# Side-chain replacements in a nanobody modelled against a bacterial phosphodiesterase

The target was a phosphodiesterase, or possibly one domain of it, from unclassified Deltaproteobacteria. The site comprised a helical face and adjoining loops, with a mixture of nonpolar, polar and charged side chains. The binder was a 126-residue nanobody (VHH), numbered sequentially along its chain rather than by an antibody scheme.

Target sequence: MRILCIADIHGHLAPLQQVLAFGKMQGCTLVLAAGDLCFPGAEPLQTWKALMTVRAHCVQGVSDRALAVVDPDDLSAWDAQQEQRIERLRRTQQELGDVILERLQRLPTIFRMTLEDGGELLLVHGSPSDPSTAITHDMTDEEILPLLDDEGASVVVCGGGHVPFERQVESTRIVCAGSVGESPTPGVIHAAILDTSSAGVQVRIVQLVIGEKP

Starting binder: EVQLLESGGGLVQAGDSLRLSCAASGRTDLLIAMGWFRQAPGKEREFVAAINLSRGYTYYADSVKGRFTISRDNAKNTVYLQMNSLKPEDTAIYYCAANVFFSRYTVTDPNEWDYWGQGTQVTVSS

Backbone model:
């Protein structure tokens, strides 16, 4: 099976459309989305619809929960720039509407699947222990281990880190997909592709340039 | 609604220590991180320190690293800033802040913080 793993789309439709088209061309038959789907980018509704069209398995990220539960009237603004941020939140909530906001609130924090080799894959935002605490490339194994919560998974796919990487930590392969919409490197889309079989899992970290055709 | 109340500011001499407190009240279940910013007269607000409220990961501005320590007491919904080896350039109004959209990559940007206290003055004389 070939799996496209994405994260941290943040409401940026064009990069999402590009990486989904790439995944289709690569023969991916499953899409895993590790949260932070719709905010603060300009196309939250179309981003959500694109994920639903491909039947992506989505988990709840920090911004997904915040969209569902935060009242923008309760936020503080220091200056006009912060006021624009509050208005963007309000507009995003209005564009998505109550039905989609309720679905964001009900997104699971963990998605689980059994792999062909008998191992388990977890899809999470941040880390298995906490969606707000990302596993990042600059952490040591000793820092990562408590974040895994001893779940016994053979593969953990996560978002929240925005810098993609893959690393084996004891019995667990960690795959941080990076960010589709908000890479630390301007103009770049990050994703991962998993090739799964009875022989195990092969991981490819993928980088696309926004606007370039394959 | 979330309200943040700072305390512990004052006038000290260079080399002294101070401890700031920030108590959060209201919908504190929404908060992901709390932190401190400071603003000297005629200058822009600058990041000092932050702490993730779940696992307690801490972040510091380079100018205070090694001298300041941020900590939390989740049972009291309070964060502390222990300020050691204070210098005259640490003189500022210190603001407590909290957010619901925390990211380690935007932690130093005051526009990424959603709730603010009214501030407490810290003055360090030479």
């Amino acid at each position: 099976m070939r799996i496209l793993c994405i994260a941290d789309i943040h409401g940026h439709l064009a990069p999402l459309q590009q990486v989904l088209a790439f995944g289709k061309m690569q023969g991916c038959t499953l899409v895993l989305a590790a949260g932070d789907l719709c905010f603060p980018g300009a196309e939250p509704l179309q981003t959500w619809k694109a994920l639903m069209t491909v039947r992506a398995h989505c988990v709840q990220g920090v911004s997904d929960r915040a969209l569902a539960v935060v009242d923008p009237d309760d936020l503080s603004a220091w200056d006009a720039q912060q006021e624009q941020r509050i208005e963007r939140l309000r507009r995003t909530q209005q564009e998505l509407g109550d039905v989609i906001l309720e679905r964001l609130q009900r997104l699971p924090t963990i998605f689980r699947m059994t792999l062909e080799d008998g191992g388990e894959l977890l899809l999470v935002h941040g880390s298995p222990s906490d969606p707000s605490t990302a596993i990042t490339h600059d952490m040591t194994d000793e820092e990562i281990l408590p974040l895994l919560d001893d779940e016994g998974a053979s593969v953990v796919v996560c978002g929240g880190g925005h810098v993609p990487f893959e690393r084996q930590v004891e019995s667990t392969r960690i795959v941080c997909a990076g960010s589709v919409g908000e890479s630390p490197t301007p103009g770049v889309i990050h994703a991962a592709i998993l090739d799964t079989s009875s022989a195990g899992v092969q991981v490819r970290i993928v980088q696309l340039v926004i606007g370039e055709k394959p | 609604e979330v309200q943040l109340l700072e305390s512990g500011g004052g006038l000290v001499q260079a080399g002294d220590s101070l401890r700031l407190s920030c108590a959060a009240s209201g919908r504190t279940d929404l908060l992901i991180a709390m932190g401190w910013f400071r603003q000297a007269p005629g200058k822009e607000r600058e990041f000092v320190a932050a702490i993730n409220l779940s696992r307690g990961y801490t972040y510091y501005a380079d100018s205070v690293k090694g001298r300041f320590t941020i900590s939390r007491d989740n049972a009291k919904n309070t964060v502390y800033l222990q300020m050691n080896s204070l210098k005259p350039e640490d003189t500022a109004i210190y603001y407590c802040a909290a957010n619901v959209f925390f990211s380690r990559y935007t932690v130093t940007d005051p526009n990424e913080w959603d709730y603010w206290g009214q501030g407490t003055q810290v003055t360090v004389s030479s």

All structures and binding effects described here were computed, and none is an experimental finding. Each variant was built on and compared with the incumbent, the best design up to that point. Replaced residues belong to the binder, and their contact partners to the target.

1. R55F replaced a CDR2 arginine that hydrogen-bonded to Ser129 and lay against Thr133 and Leu147. The predicted hold on the target loosened, and the starting design remained the incumbent. Phe55 contacted Asp130, Thr133, Pro146 and Leu147 without the hydrogen bond, while binder Phe101 lost contact with Leu89. A rigid ring may have fitted this partly polar surface poorly.

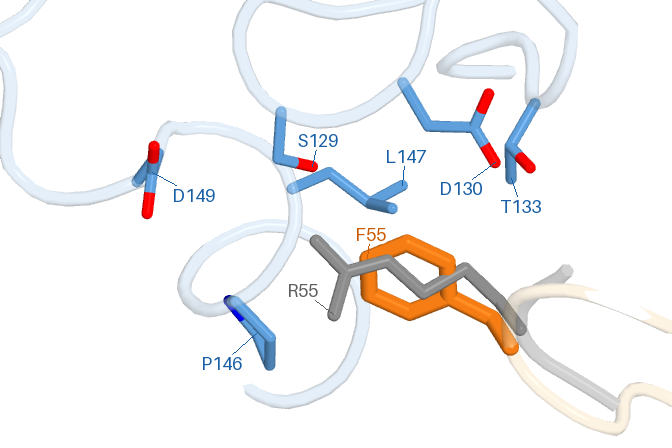
R55F near target Ser129, Asp130, Thr133 and Leu147, with the old side chain gray, the new one orange and target residues blue. Each close-up shows one of several predicted models, with close polar atoms joined by dashes; the text follows the consensus of the predictions, so the two can differ.

2. R104E reversed the charge of a CDR3 residue that formed a hydrogen bond with Thr136 and a salt bridge with Asp138. Predicted affinity improved, and the variant became the incumbent. Glu104 rested against Ala134 and hydrogen-bonded to its backbone, although binder Ile32 and Tyr105 lost their contacts with Ser132 and Gly161, respectively. A carboxylate is a good acceptor for a backbone amide, and this pairing may have outweighed an exposed salt bridge.

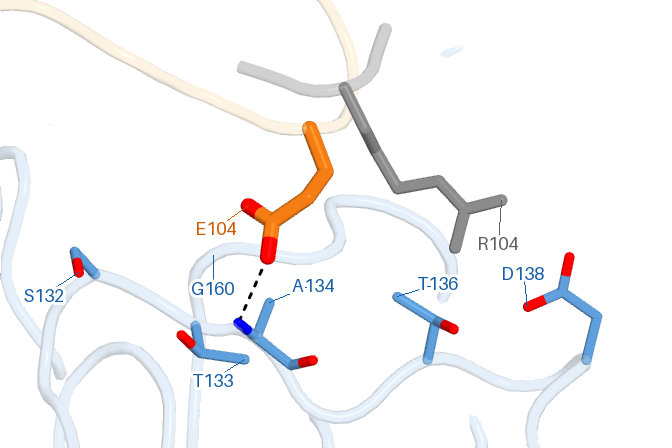
R104E near target Ala134, Thr136 and Asp138.

3. Y57I+E104R+Y105R restored Arg104 at the Ala134 contact and replaced CDR2 Tyr57, which lay on Thr133 and Leu147, and CDR3 Tyr105, which lay on His162 and Pro184. When these were applied, computed binding went down, and the variant was discarded. Ile57 only grazed Thr133, Arg104 scarcely reached Thr136 and Met139, and Arg105 retained His162. Binder Asn52 also lost its bond to the Ser132 backbone. Undoing R104E probably contributed, but the effects were not separated.

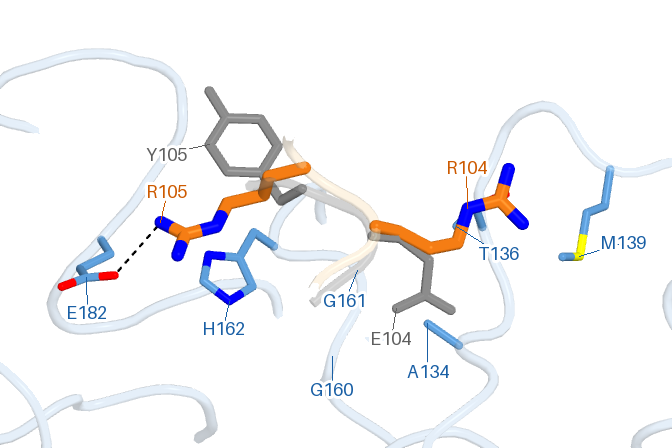
Y105R and E104R near target Ala134, Thr136, Met139 and His162.

4. P110F replaced a CDR3 proline whose backbone hydrogen-bonded to Gln82. Predicted binding held about level, and the incumbent was kept. Phe110 preserved that bond, while binder Asn111 lost its backbone bond to Arg85. A main-chain contact need not depend on the side chain, and the ring found no new partner.

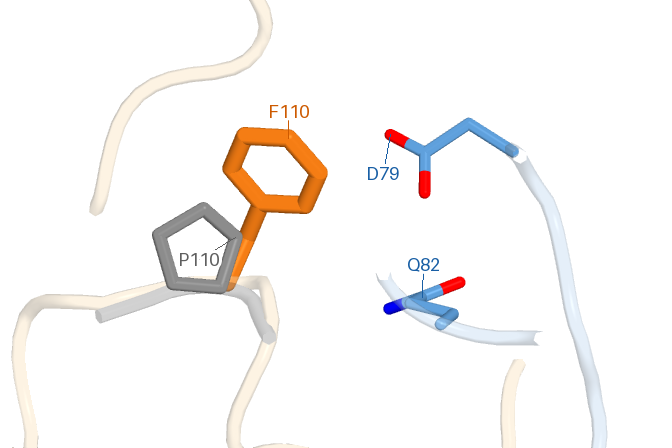
P110F near target Asp79 and Gln82.

5. In S54D+R55Q+D114E, the outgoing Ser54 had hydrogen-bonded to Asp130, and Arg55 had touched Asp130 and bonded to the Pro146 backbone. CDR3 Asp114 had formed a backbone bond with Ser76 and a salt bridge with Arg85. The modelled hold loosened greatly, and the variant was dropped. The binder adopted a different pose, with Asp54 and Gln55 near Thr53, and Glu114 paired with Arg103 and Arg106 but close to the like-charged Glu102. Repulsion between Asp54 and Asp130, or disturbance of the Arg85 bridge, could have disfavored the original pose.

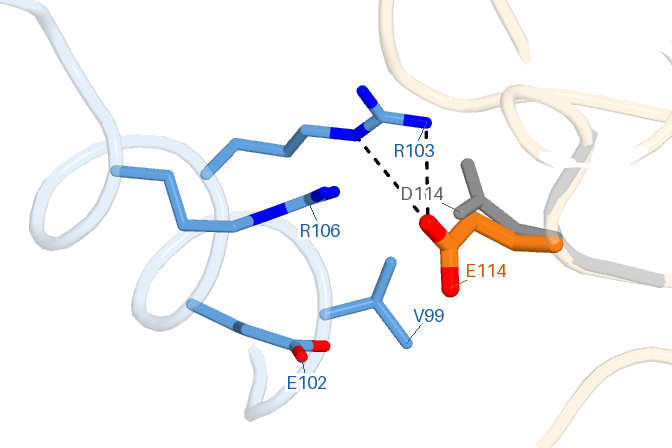
D114E near target Val99, Glu102, Arg103 and Arg106, with the earlier binder superposed on the new pose.

6. V100G removed a CDR3 side chain that rested on Val70. Predicted affinity declined sharply from the incumbent, which stayed in place. The binder could not be positioned reliably. Glycine presumably both removed a nonpolar contact and made the loop more flexible.

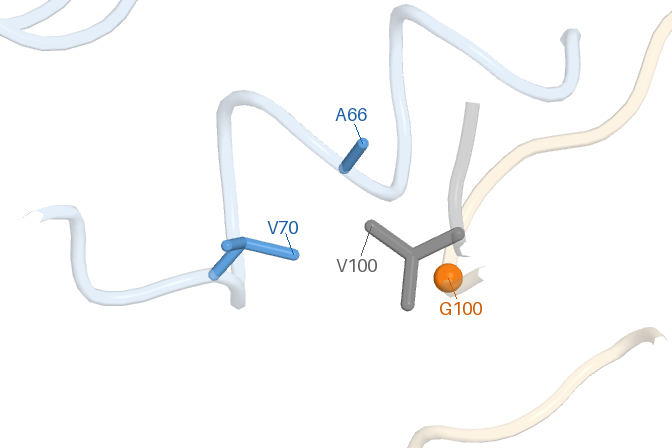
V100G near target Ala66 and Val70.

7. Y57E put a carboxylate in place of the ring lying on Thr133 and Leu147. With this replacement, binding was predicted to go down, and it was not retained. Glu57 merely brushed Met139, and binder Glu104 lost its Ala134 contacts, although Tyr105 regained Gly161. Reduced packing and added negative charge near target Glu143 were plausible causes.

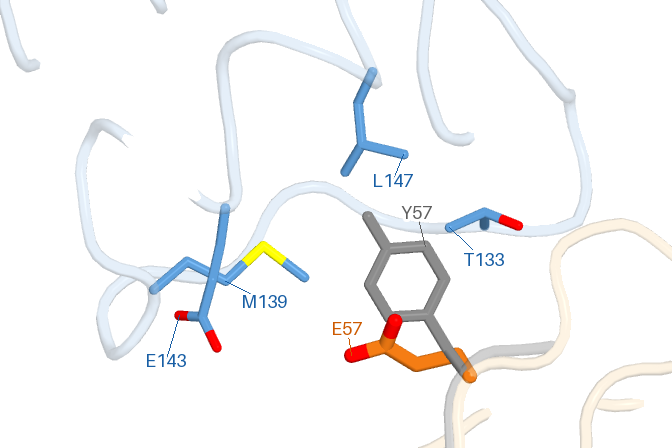
Y57E near target Thr133, Met139, Glu143 and Leu147.

8. F101I replaced the CDR3 ring seated among Phe39, Ser63, Ala66 and Leu89. Computed binding worsened greatly, and the incumbent stood. Ile101 kept Phe39, Ser63 and Ala66 and added Val62, but no longer reached Leu89. This largely nonpolar pocket appeared to need the length and flat shape of the ring as well as its hydrophobicity.

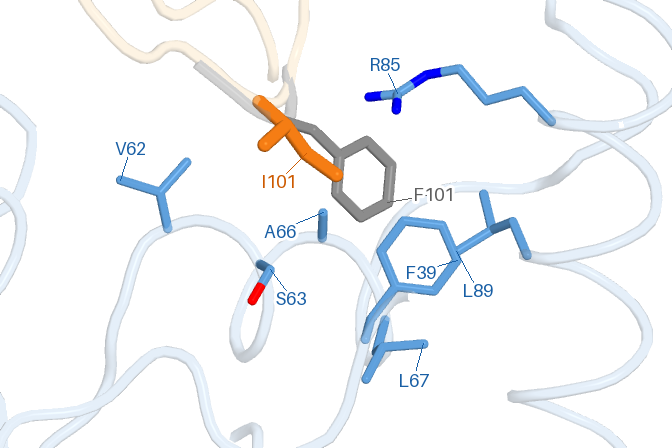
F101I near target Phe39, Val62, Ser63, Ala66 and Leu89.

9. L30F+V100L+E112G altered Val100, which rested on Val70, and two residues in light contact: CDR1 Leu30 with Arg65 and Val69, and CDR3 Glu112 with Arg85. The predicted hold became much looser, and the variant was set aside. No dependable pose emerged. Crowding by the larger side chains or flexibility from glycine might have been responsible, but neither was tested alone.

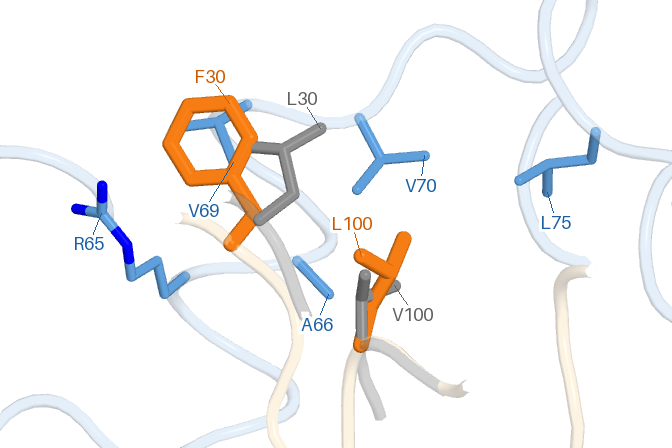
V100L and L30F near target Arg65, Ala66, Val69 and Val70.

10. F101V placed a small branched side chain where the ring met Phe39, Ser63, Ala66 and Leu89. Modelled affinity fell far below that of the incumbent, which was retained. The placement of the binder became uncertain. Valine, shorter than isoleucine, probably left still more of the pocket unfilled.

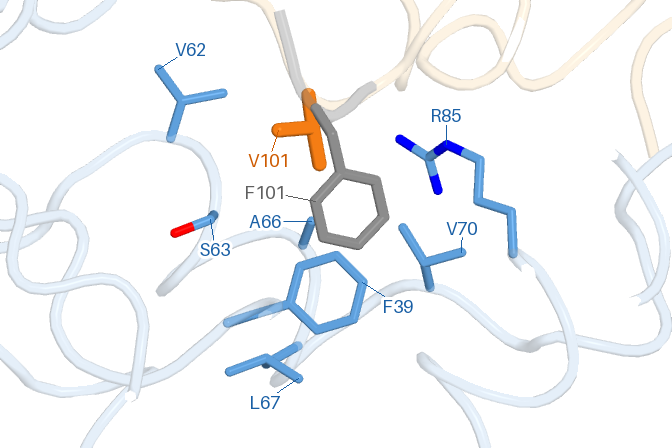
F101V near target Phe39, Val62, Ser63 and Ala66.

11. F102I+E112S+W113Q changed CDR3 residues with only marginal contacts: Phe102 with Val62 and Ser132, Glu112 with Arg85, and Trp113 with Gln82. Once these were applied, predicted binding went down steeply, and the variant was rejected. The new side chains also made little contact, while binder Asn52 and Glu104 lost their bonds to the backbones of Ser132 and Ala134. The aromatic residues may have supported the loop conformation, although the replacements were not tested separately.

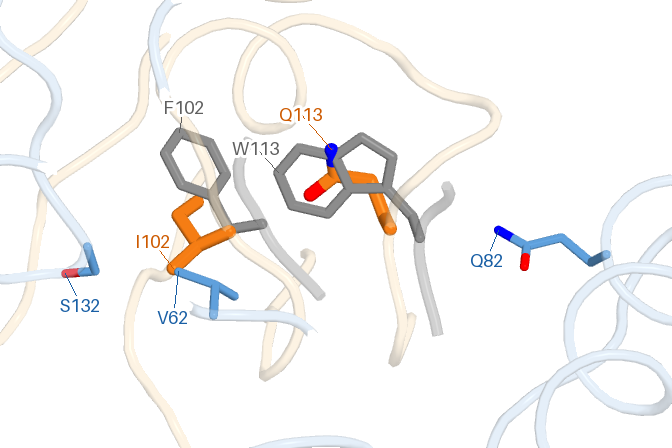
W113Q and F102I near target Val62, Gln82 and Ser132.

12. F101Y+F102V+Y115L added a hydroxyl to the ring in the Phe39 pocket, shortened Phe102 beside Val62 and Ser132, and replaced CDR3 Tyr115, which lay on Leu75. Computed binding worsened markedly, leaving the incumbent unchanged. The complex could not be modelled with confidence. Burial of the hydroxyl or loss of the other rings could each have contributed.

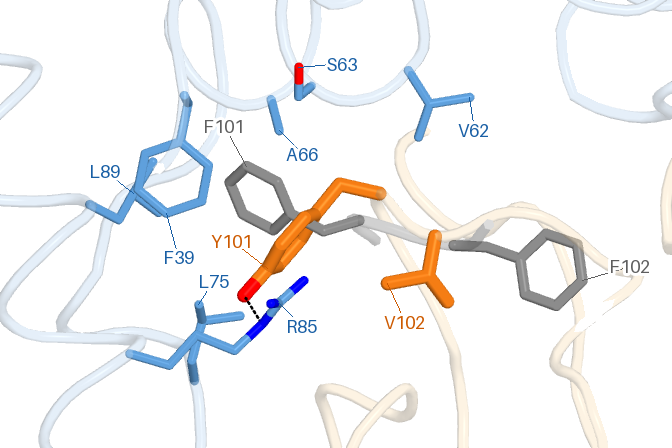
F101Y and F102V near target Phe39, Val62, Ala66 and Leu89.

13. N52S shortened a CDR2 asparagine that hydrogen-bonded to both the backbone and side chain of Ser132. The expected hold on the target loosened severely, and Asn52 was kept. No reliable binding arrangement was found. Serine probably lacked the reach and paired donor and acceptor groups of the amide.

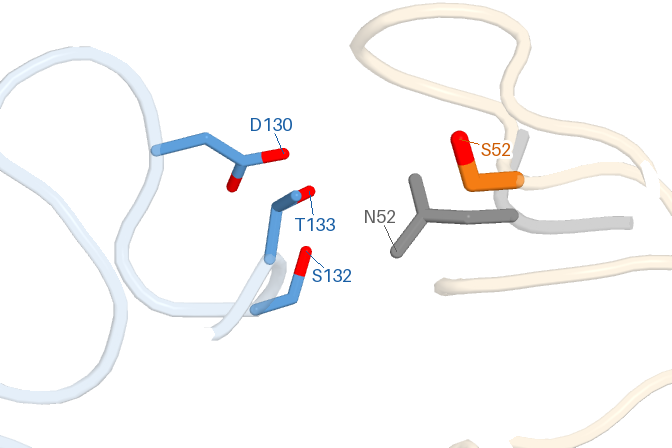
N52S near target Asp130, Ser132 and Thr133.

14. F101E introduced a charge at the position enclosed by Phe39, Ser63, Ala66 and Leu89. Predicted affinity showed a large decline, and the incumbent remained. The pose was again poorly defined. The likely costs were loss of the ring and removal of water from a carboxylate in mostly nonpolar surroundings.

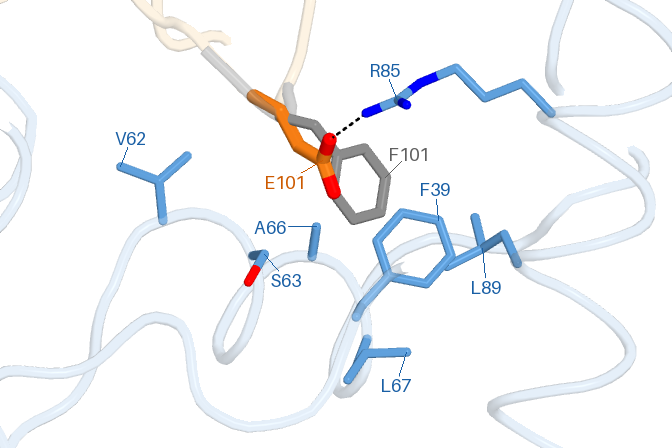
F101E near target Phe39, Ala66, Arg85 and Leu89.

15. Y105G removed the ring lying against His162 and Pro184. When it was applied, modelled binding dropped greatly, and it was not carried forward. Gly105 made no persistent contact, binder Asn52 lost its bond to the Ser132 backbone, and binder Tyr57 left Thr133 and Leu147. A large side chain here apparently helped keep CDR2 seated as well.

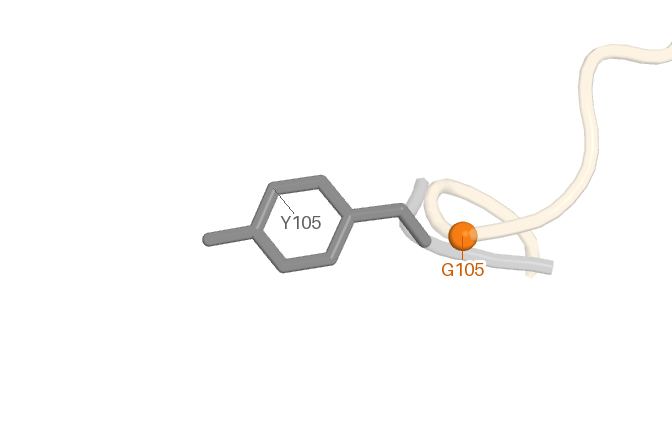
Y105G with the earlier binder superposed on the new pose and no target residue near enough to be drawn.

16. R55L replaced the arginine that, in the incumbent, touched Asp130 and hydrogen-bonded to the Pro146 backbone. Predicted binding improved, and this variant became the incumbent. Leu55 lay against Asp130 and Thr133, with no hydrogen bond. Leucine may have fitted more compactly than arginine or phenylalanine, although Phe55 had been tested before R104E was present and the contacts alone did not explain the gain.

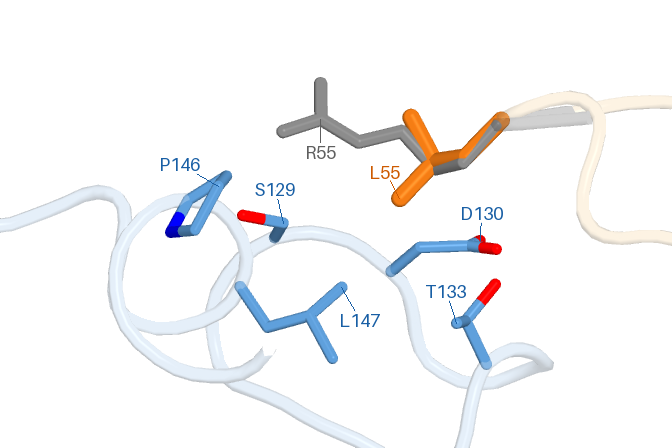
R55L near target Asp130, Thr133, Pro146 and Leu147.

17. S54N+Y57Q+Y105R replaced Ser54, which hydrogen-bonded to Asp130, Tyr57, which lay on Thr133 and Leu147, and Tyr105, which lay on His162 and Pro184. The predicted hold tightened, and the variant became the incumbent. Asn54 hydrogen-bonded to both Asp130 and Ser132, Gln57 kept Thr133, and Arg105 lay against His162 and hydrogen-bonded to it. The backbones of binder Asp29 and Leu30 gained bonds to Arg65, while the Pro110 bond to Gln82 and the Glu112 bridge to Arg85 were lost. The added hydrogen bonds plausibly helped, but no replacement could be credited alone, and Y105R had also appeared in the weaker variant 3.

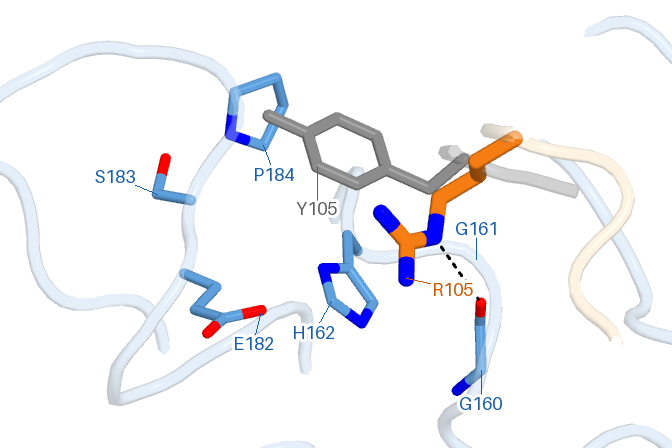
Y105R near target Gly161, His162, Glu182 and Pro184.

The best design overall was variant 17, carrying S54N+R55L+Y57Q+R104E+Y105R. Its interface was modelled with confidence, and its predicted binding was far better than that of the starting design.

Final binder: EVQLLESGGGLVQAGDSLRLSCAASGRTDLLIAMGWFRQAPGKEREFVAAINLNLGQTYYADSVKGRFTISRDNAKNTVYLQMNSLKPEDTAIYYCAANVFFSERTVTDPNEWDYWGQGTQVTVSS

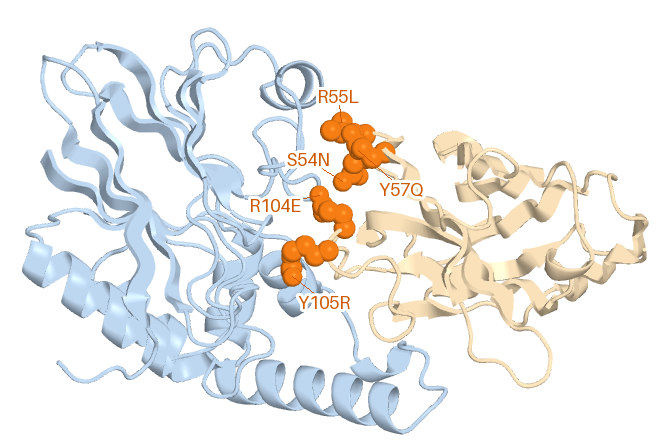
The whole final complex, with the target pale blue, the binder pale orange and side chains that differ from the start as orange spheres.

On the helical face, the predictions favored binder Phe101 in the pocket of target Phe39, Ser63, Ala66 and Leu89, with the compact, nonpolar Val100 against target Ala66 and Val70. Along the target loop from Asp130 to Ala134, they favored an amide at binder position 52 for Ser132, leucine at 55 against Asp130 and Thr133, and glutamate at 104 for the Ala134 backbone. Neutral amides at 54 and 57 were favored as part of a combination, and position 105 appeared to need a large side chain, tyrosine or arginine, against target His162. Binder Asp114 on target Ser76 and Arg85, and Tyr115 on target Leu75, persisted in the final interface, though neither was tested alone. The predictions disfavored smaller or charged residues at 101, glycine at 100 or 105, serine at 52, phenylalanine at 55 and glutamate at 57. They also argued for caution in removing CDR3 aromatic residues, even those that made little contact with the target.